# Fitting a two-helix minibinder to an RsbRD N-terminal domain protein

The surface this binder covers is a long, mostly helical face, with aromatic and aliphatic side chains interspersed among arginines and acidic groups. It belongs to the RsbT co-antagonist protein RsbRD N-terminal domain-containing protein from an Acidobacteriota bacterium.

The target sequence, which may be a single domain of that protein, is: MDMNTVIGVVERNAGKLAERWLERLHKEAGMEDYAREPAPFLLDHVRDAYQEIGTYLDQPRHQVIAEHFRATGMRRRERGLPLAEVIRAVQLARTVLWQYVIEQGIFDSTVNLYQALNLYRQIVTFFDQAVLYAVEGYFETASGEP

The starting binder, 92 residues long, is: MDDEIYKLFQKVFEEQDKYQDKTADDANKALKKEEENGGKDSKDTKKLGKELIKKLKDLREEFSKKLDKYLEEGKKLEEKEKEKEKKEKEKK

This is the structural model for those sequences.
């Protein structure tokens, strides 16, 4: 199974991934403030990220990715959510995604190990970039900049 | 895929967990400094955000170097597996 096929499976199952993320969030230690938020608020960006992960992994659209996750960081600060919890929520989305990918059996055959590790690296890179943009947005809420 | 491959991914995940914990620690420190400087209305808010981003980029670079190391280990494991399969076919 190649990377484009895995990405396609993820995009088609974004709703299921978002629900798994929400389930994991409610079980995650240290996420109490975040976990109290209404489900529509919690799901509003994570479902979109999963649905369009191929677009976000295609790096020629850095500005769109930046605006999306800056807005996430800004909105979470407006809700009074602790930054460490905001960061953890993004990192949890990566963890849920990777567990789902493993469950789909991408390693059931003689799949190239290097290809699998490269896919993991790309997924980690995406969510690490998302964290950086969310931090940027989190610290810009006080100004109300245009 | 055998125990060595899963152990390699386990090592990757353990290093990622350390990196994530340090990220949270640095985020908490940045917010504490912001609170000491007058909260989100402080003139220092953007400066503290930029300082945190610099620290997080440094942590990411450290993790990326370890991930590169594990990618090389994965490549070597894959080459050994292909040699084993080749030798098994030659015996038949």
């Amino acid at each position: 199974m190649d990377m484009n096929t895995v990405i396609g499976v993820v995009e088609r199952n974004a709703g299921k991934l978002a629900e798994r993320w929400l389930e994991r969030l409610h079980k995650e230690a240290g996420m109490e403030d975040y976990a109290r938020e209404p489900a529509p608020f919690l799901l509003d960006h994570v479902r979109d990220a999963y649905q369009e992960i191929g677009t976000y992994l295609d790096q020629p659209r850095h500005q769109v990715i930046a605006e999306h996750f800056r807005a996430t960081g800004m909105r979470r600060r407006e809700r009074g959510l602790p930054l460490a919890e905001v960061i953890r929520a993004v990192q949890l989305a990566r963890t849920v995604l990777w567990q789902y990918v493993i469950e789909q059996g991408i390693f059931d055959s003689t799949v190239n190990l290097y290809q699998a590790l490269n896919l993991y690296r790309q997924i980690v890179t995406f969510f690490d970039q998302a964290v950086l943009y969310a931090v940027e947005g989190y610290f810009e809420t006080a100004s109300g900049e245009p | 895929m055998d125990d060595e491959i899963y152990k390699l991914f386990q090592k990757v995940f353990e290093e990622q967990d350390k990196y994530q914990d340090k990220t949270a620690d640095d985020a908490n420190k940045a917010l504490k400094k912001e609170e000491e400087n007058g909260g989100k209305d402080s003139k220092d808010t953007k400066k503290l955000g930029k300082e945190l981003i610099k620290k997080l980029k440094d942590l990411r670079e450290e993790f990326s170097k370890k991930l590169d190391k594990y990618l090389e280990e994965g490549k070597k494991l894959e080459e050994k597996e292909k040699e084993k399969e080749k030798k098994e076919k030659e015996k038949k």

All structures and effects on binding described here come from computation, not measurement. The binder lays two helices along the target. Helix 1 runs from target F107 and W98 toward L83, and helix 2 returns past target F139, L132 and R121 to Y114. Each variant is compared with the parent, the best design so far, and edits always refer to binder residues.

## The ends of the interface

In the variant with F13Y and L31I, interaction with the target is predicted to be favoured. Binder Y13 keeps the phenylalanine's packing against target W98 and Y120 and adds a hydrogen bond to W98. Binder I31 lies against target L83 and F139, as the leucine did. The new bond is an attractive explanation, but the edits come together, so neither can claim the gain alone. Both are carried forward.

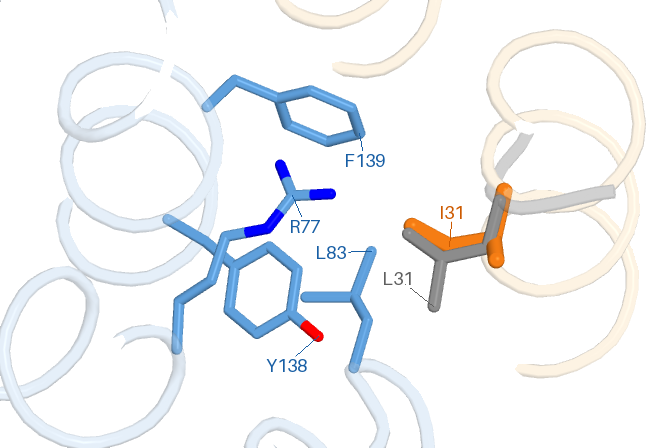
L31I near target L83 and F139, with the old side chain in gray, the new one in orange and target residues in blue. Only one of the repeated predictions is pictured each time, with dashes for its possible hydrogen bonds; the text counts only contacts that most of the models share.

Here M1I and L48A are examined, and predicted binding is essentially unaffected. Either side chain at binder position 1 only grazes target T110. The smaller A48 settles against target F139, which the leucine only brushed, but that brings no evident advantage, and the parent stays.

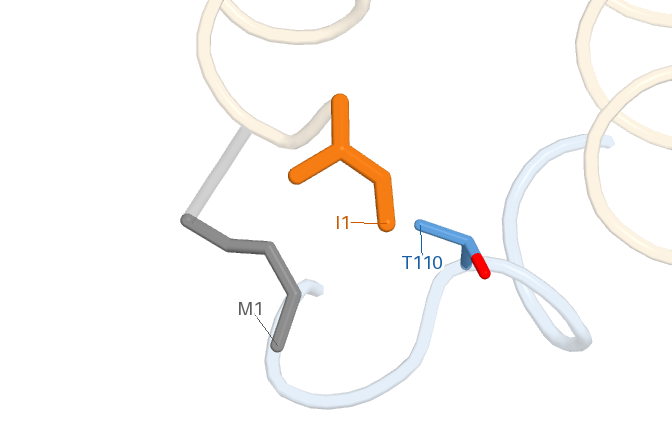
M1I beside target T110, with the old binder superimposed on the new pose.

## Helix 2 around target R121

In silico, F63M with L67P should lower affinity sharply. In the parent, F63 rests on target V124 and L67 on target Y120 and R121; the variant cannot be placed reliably, so its contacts are unknown. Proline lacks the amide hydrogen a helix needs and probably disrupts helix 2, though losing the aromatic ring may contribute. Neither edit is kept.

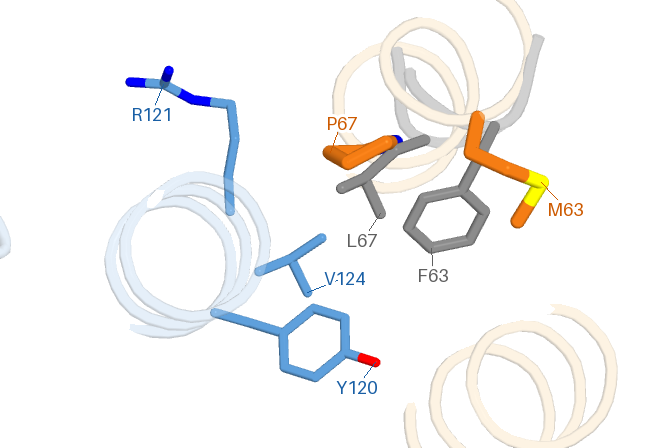
L67P and F63M with target Y120, R121 and V124.

Our model suggests that M1T with S64Q does not appreciably affect recognition of the target. Binder T1 gives up a glancing contact with target T110. The longer Q64 extends toward target T125 and D128 as well as R121, but only skims them. The parent is retained.

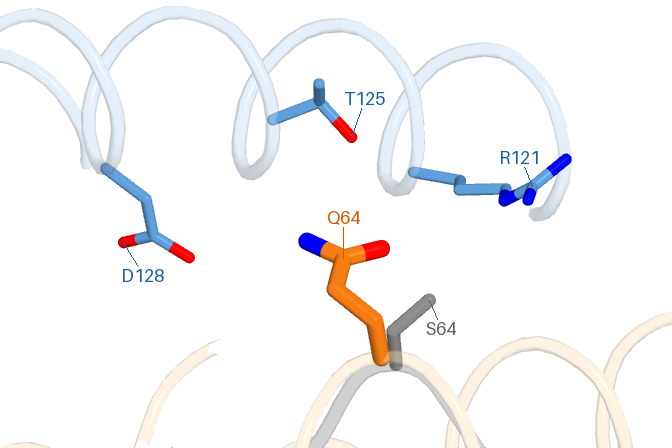
S64Q near target R121, T125 and D128.

With L56V and L71D, interaction is predicted to be strongly disfavoured. Binder V56 still meets target L132. Binder L71, however, was nestled among target Y114, L117, N118 and R121, and aspartate offers only a salt bridge to R121. The hydrogen bonds from binder Y13 to target W98 and binder Y19 to target D128 also vanish. The likelier cause is a short, charged side chain where nonpolar packing used to be. The pair is dropped.

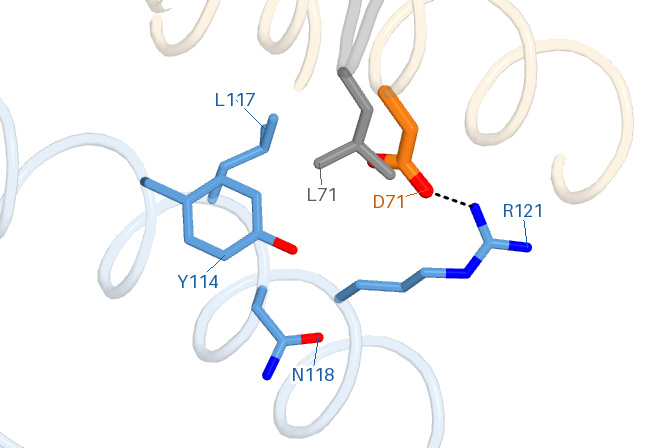
L71D among target Y114, L117, N118 and R121.

## Helix 1 and the connecting loop

The next variant examines A27V and D41W, which leave computed binding about the same. Valine extends the alanine's contact with target L83 to A84 and I87, but binder T23 loses its hold on I87, so packing may simply be redistributed. In the loop, W41 hardly reaches target A142. Neither is adopted.

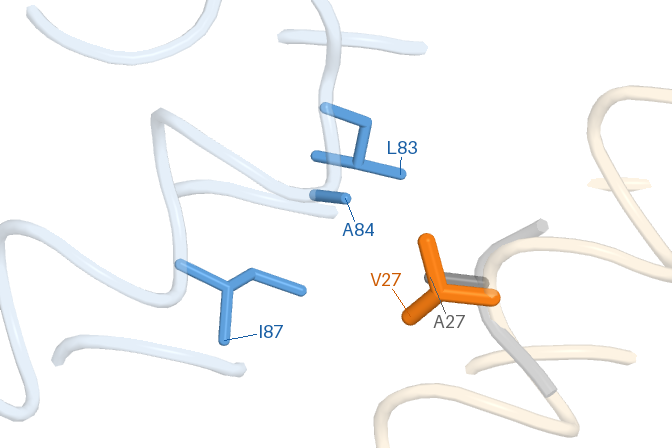
A27V facing target L83, A84 and I87.

In silico, Q20D with A24L should raise affinity for the target. Binder D20 turns a hydrogen bond with target R94 into a salt bridge, stays against target Q91 and gains a backbone hydrogen bond there. Where alanine made no lasting contact, L24 reaches target A84, I87 and R88. Pairing a charge and covering bare surface are both plausible gains, and this variant cannot separate them. Both edits enter the parent.

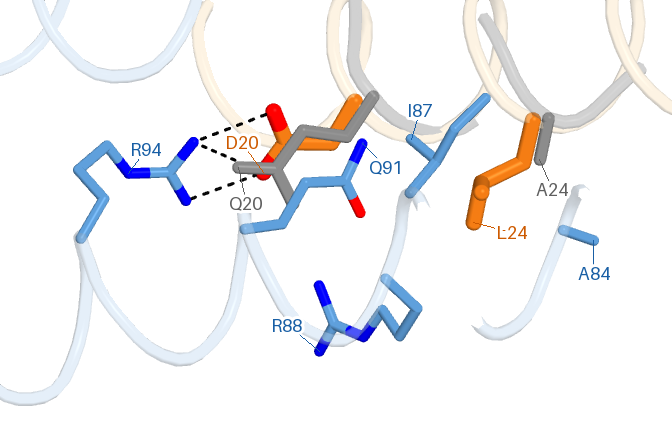
Q20D and A24L with target A84, I87, R88, Q91 and R94.

Our model suggests that K40G with E85L has little effect on recognition. Glycine removes the loop side chain that leaned on target R77, while L85, far along helix 2, only brushes target V111. The lysine's contact appears dispensable, and the parent stands.

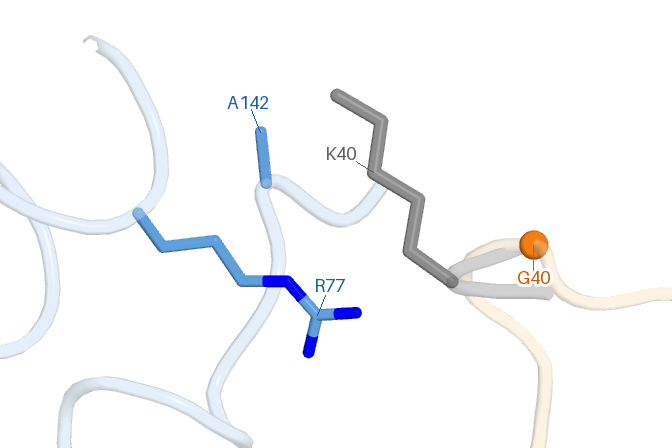
K40G near target R77 and A142.

## The central face and its flanks

Under L56K and R60Y, the interaction is expected to be largely unaffected. Binder R60 had a salt bridge to target D128; tyrosine gives that up but still packs there and hydrogen-bonds to target T125. Meanwhile K56 takes over the bridge and lies along target V131 and L132. The edits may compensate for each other, and neither is kept.

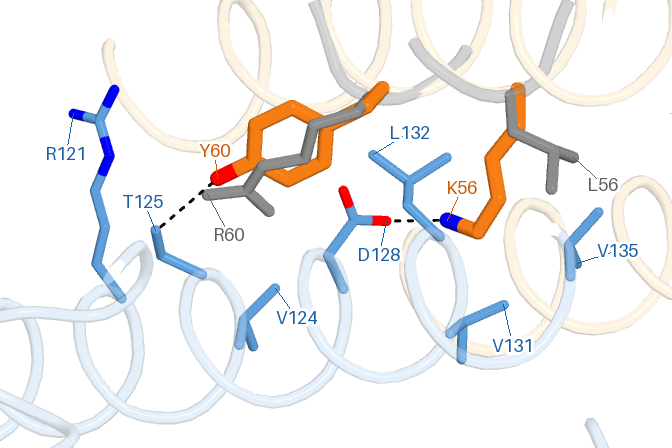
R60Y and L56K with target T125, D128, V131 and L132.

Here the edits are L24Y and N28D, and modelled binding is about level with the parent. Tyrosine covers target A84 and R88 but loses I87, and binder D21 picks up a salt bridge to target R88. Position 28 still only grazes target A84. A ring seems acceptable at position 24, but leucine stays.

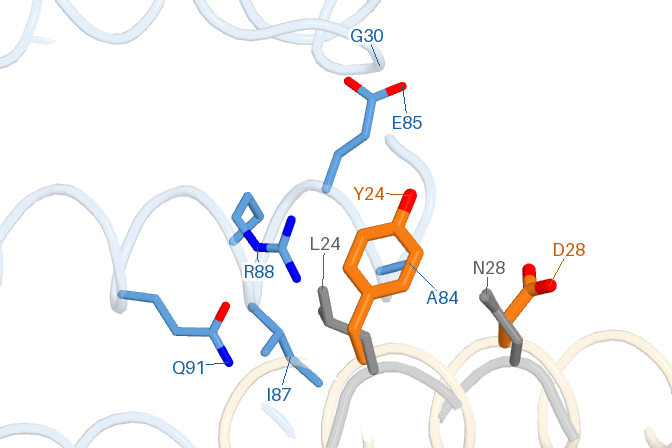
L24Y and N28D near target A84, I87 and R88.

By calculation, I5Y with Y19Q should leave affinity much as it is. Binder Y5 rests on target L113 as isoleucine did, and Q19 swaps packing against target D128 for a hydrogen bond. Each position keeps its partner, which may explain the even result. The parent is unchanged.

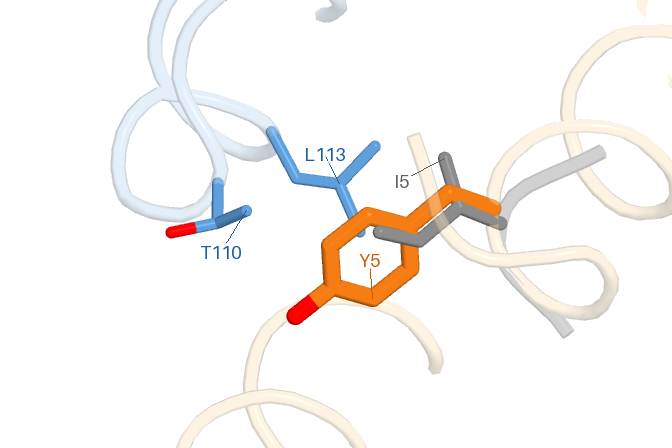
I5Y beside target T110 and L113.

The model suggests that L24I with L56V makes little difference to recognition. Isoleucine covers target A84, I87 and R88 as leucine did, and valine remains on target L132. Neither is retained. Since L56V is tolerated here, suspicion for the earlier large loss falls more firmly on L71D.

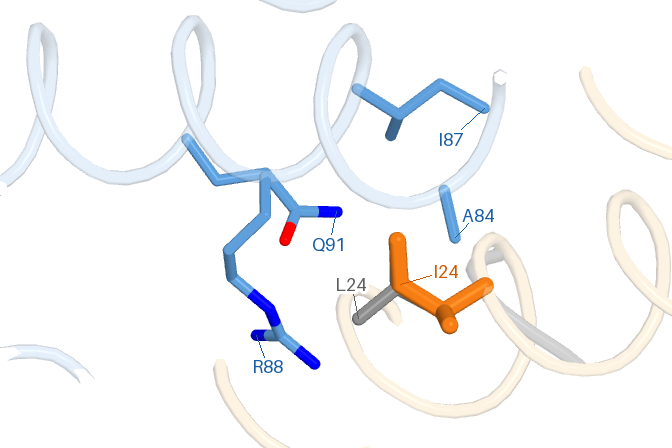
L24I facing target A84, I87, R88 and Q91.

In the N28E and A30P variant, interaction is predicted to be disfavoured. Binder E28 makes fuller contact with target A84 than asparagine did, while P30 loses a faint touch on target F139. Those contacts hardly explain the decline. Proline straining helix 1 is the more plausible cause, though it is not tested alone, and both edits are discarded.

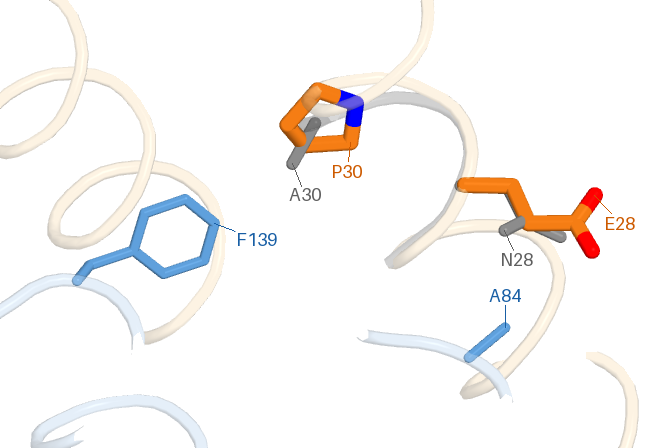
N28E and A30P with target A84 and F139.

## The periphery and the polar contacts

Next E72A and E90G are examined; predicted binding scarcely moves. Neither binder position has a persistent target contact before or after, so removing these charges presumably changes little at the interface. The parent keeps both glutamates.

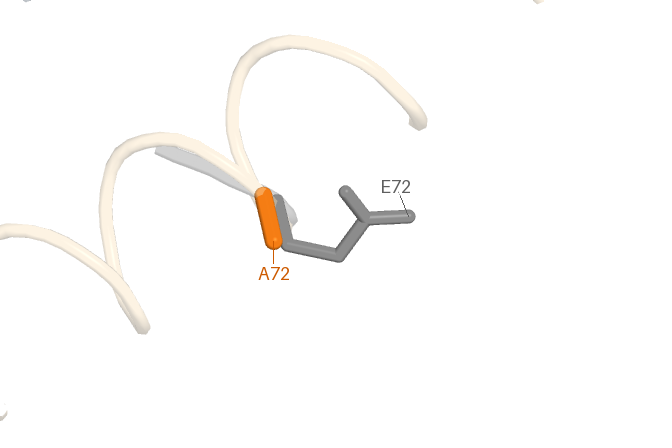
E72A, with no target residue close enough to be drawn.

In silico, Y19R with K40M should not noticeably alter affinity. Arginine replaces the tyrosine's packing on target D128 with a salt bridge, while methionine lets go of target R77. An ion pair must pay for shedding water, which may be why this one brings no net gain. Neither edit goes forward.

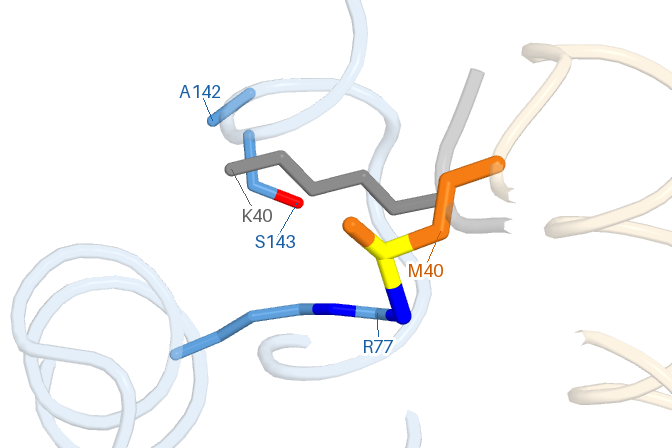
K40M near target R77, A142 and S143.

Our model suggests that D41Q with T45V leaves recognition about the same. Binder position 41 remains unengaged, and V45 keeps the threonine's contact with target F139 while adding A142. That extra packing at the rim is apparently too small to matter, and the parent remains.

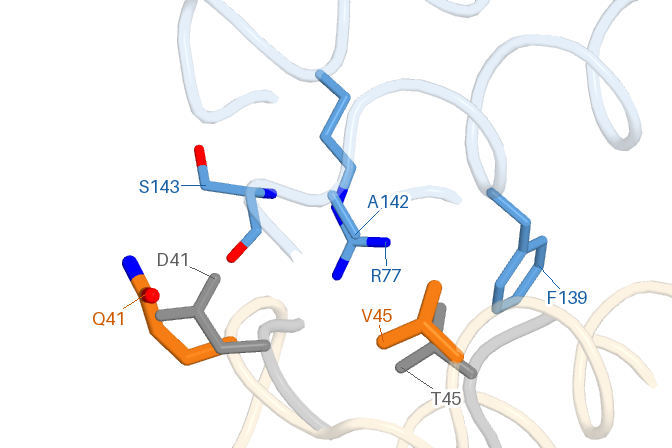
T45V and D41Q with target R77, F139, A142 and S143.

With L77I and E78S, the interaction is predicted to be essentially unaffected. Binder I77 stays on target L113. The short serine loses the glutamate's hydrogen bonds to the backbone of target L113 and Y114 and only skims V111. Water may readily replace those bonds. The edits are set aside.

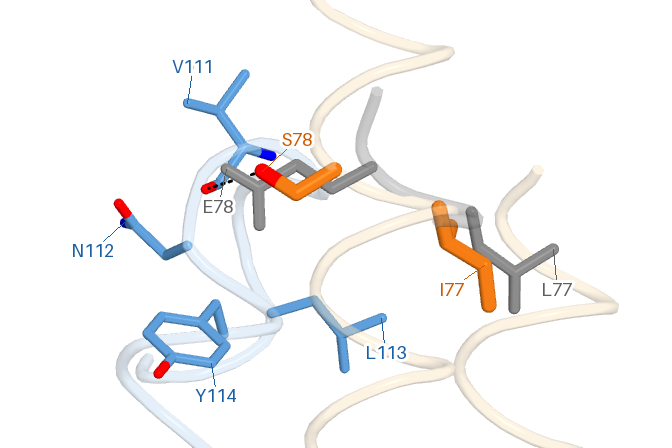
E78S and L77I beside target V111, N112, L113 and Y114.

Here E78S is paired with R60K, and computed binding is again little changed. Serine now just brushes target Y114. Lysine lies against target D128, Q129 and L132, without the arginine's salt bridge to D128 or hydrogen bond to T125. Neither polar network therefore looks essential, though the parent keeps both.

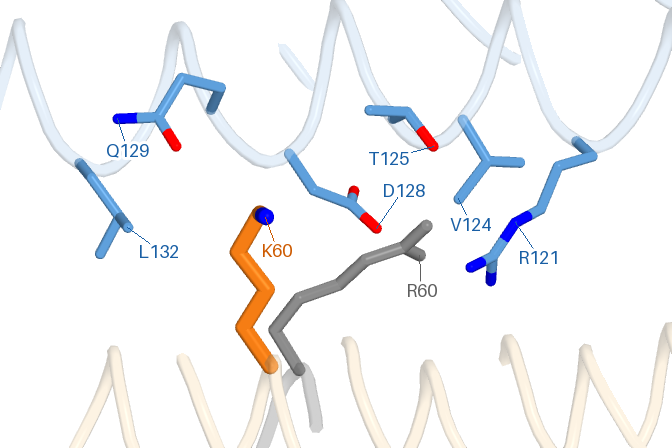
R60K among target T125, D128, Q129 and L132.

In silico, D41E with D68E should leave affinity about where it is. Binder E41 finds no stable partner, and E68 preserves the aspartate's salt bridge to target R121, whose flexible side chain can probably accommodate either length of acid. Neither edit is taken up.

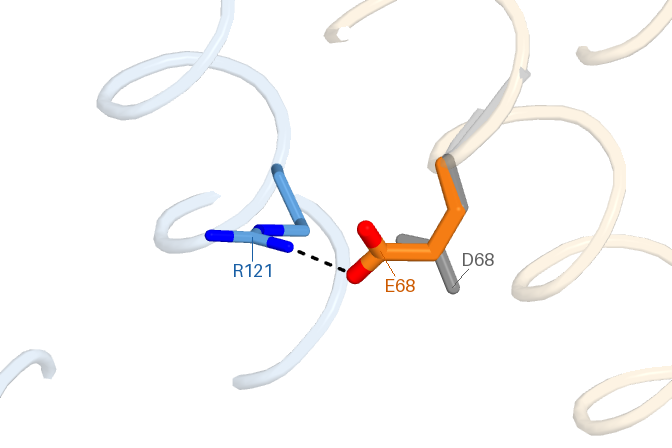
D68E beside target R121.

## The interface as a whole

The best design carries F13Y, Q20D, A24L and L31I, and is predicted to bind far better than the start, with a confidently modelled interface.

Its sequence is: MDDEIYKLFQKVYEEQDKYDDKTLDDANKAIKKEEENGGKDSKDTKKLGKELIKKLKDLREEFSKKLDKYLEEGKKLEEKEKEKEKKEKEKK

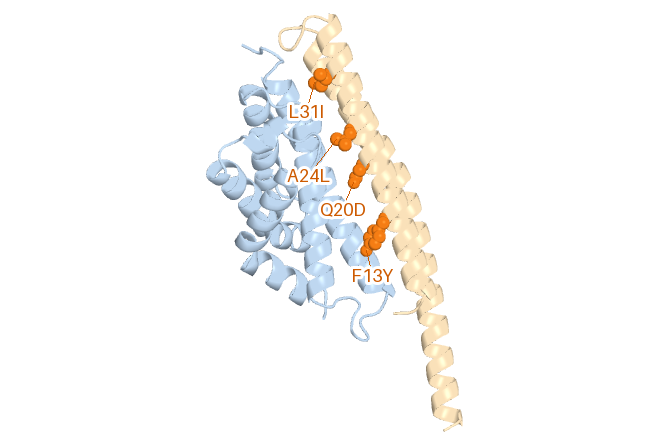
The final complex, with the target in pale blue, the binder in pale orange and the side chains changed by F13Y, Q20D, A24L and L31I as orange spheres.

Along binder helix 1, the predictions favor tyrosine at 13 against target W98, an acid at 20 opposite target R94, a substantial hydrophobic side chain at 24 over target A84 and R88, and an aliphatic one at 31 against target L83 and F139. These arrived in pairs, so their individual shares are unknown. Leucine, isoleucine and tyrosine all serve at 24. Binder F9 sits among target W98, F107, L113, A116 and L117 and looks like an anchor, although no variant tests it.

On helix 2, the predictions favor keeping the nonpolar F63, L67 and L71 against the target stretch from Y114 to V124, with either acid at 68 facing target R121. Binder positions 19, 56 and 60 accept varied chemistry, and edits in the loop or near the chain ends offer little. The things to avoid, by inference from the paired edits, are proline within either contacting helix and an acid in place of L71, even one that can form a salt bridge.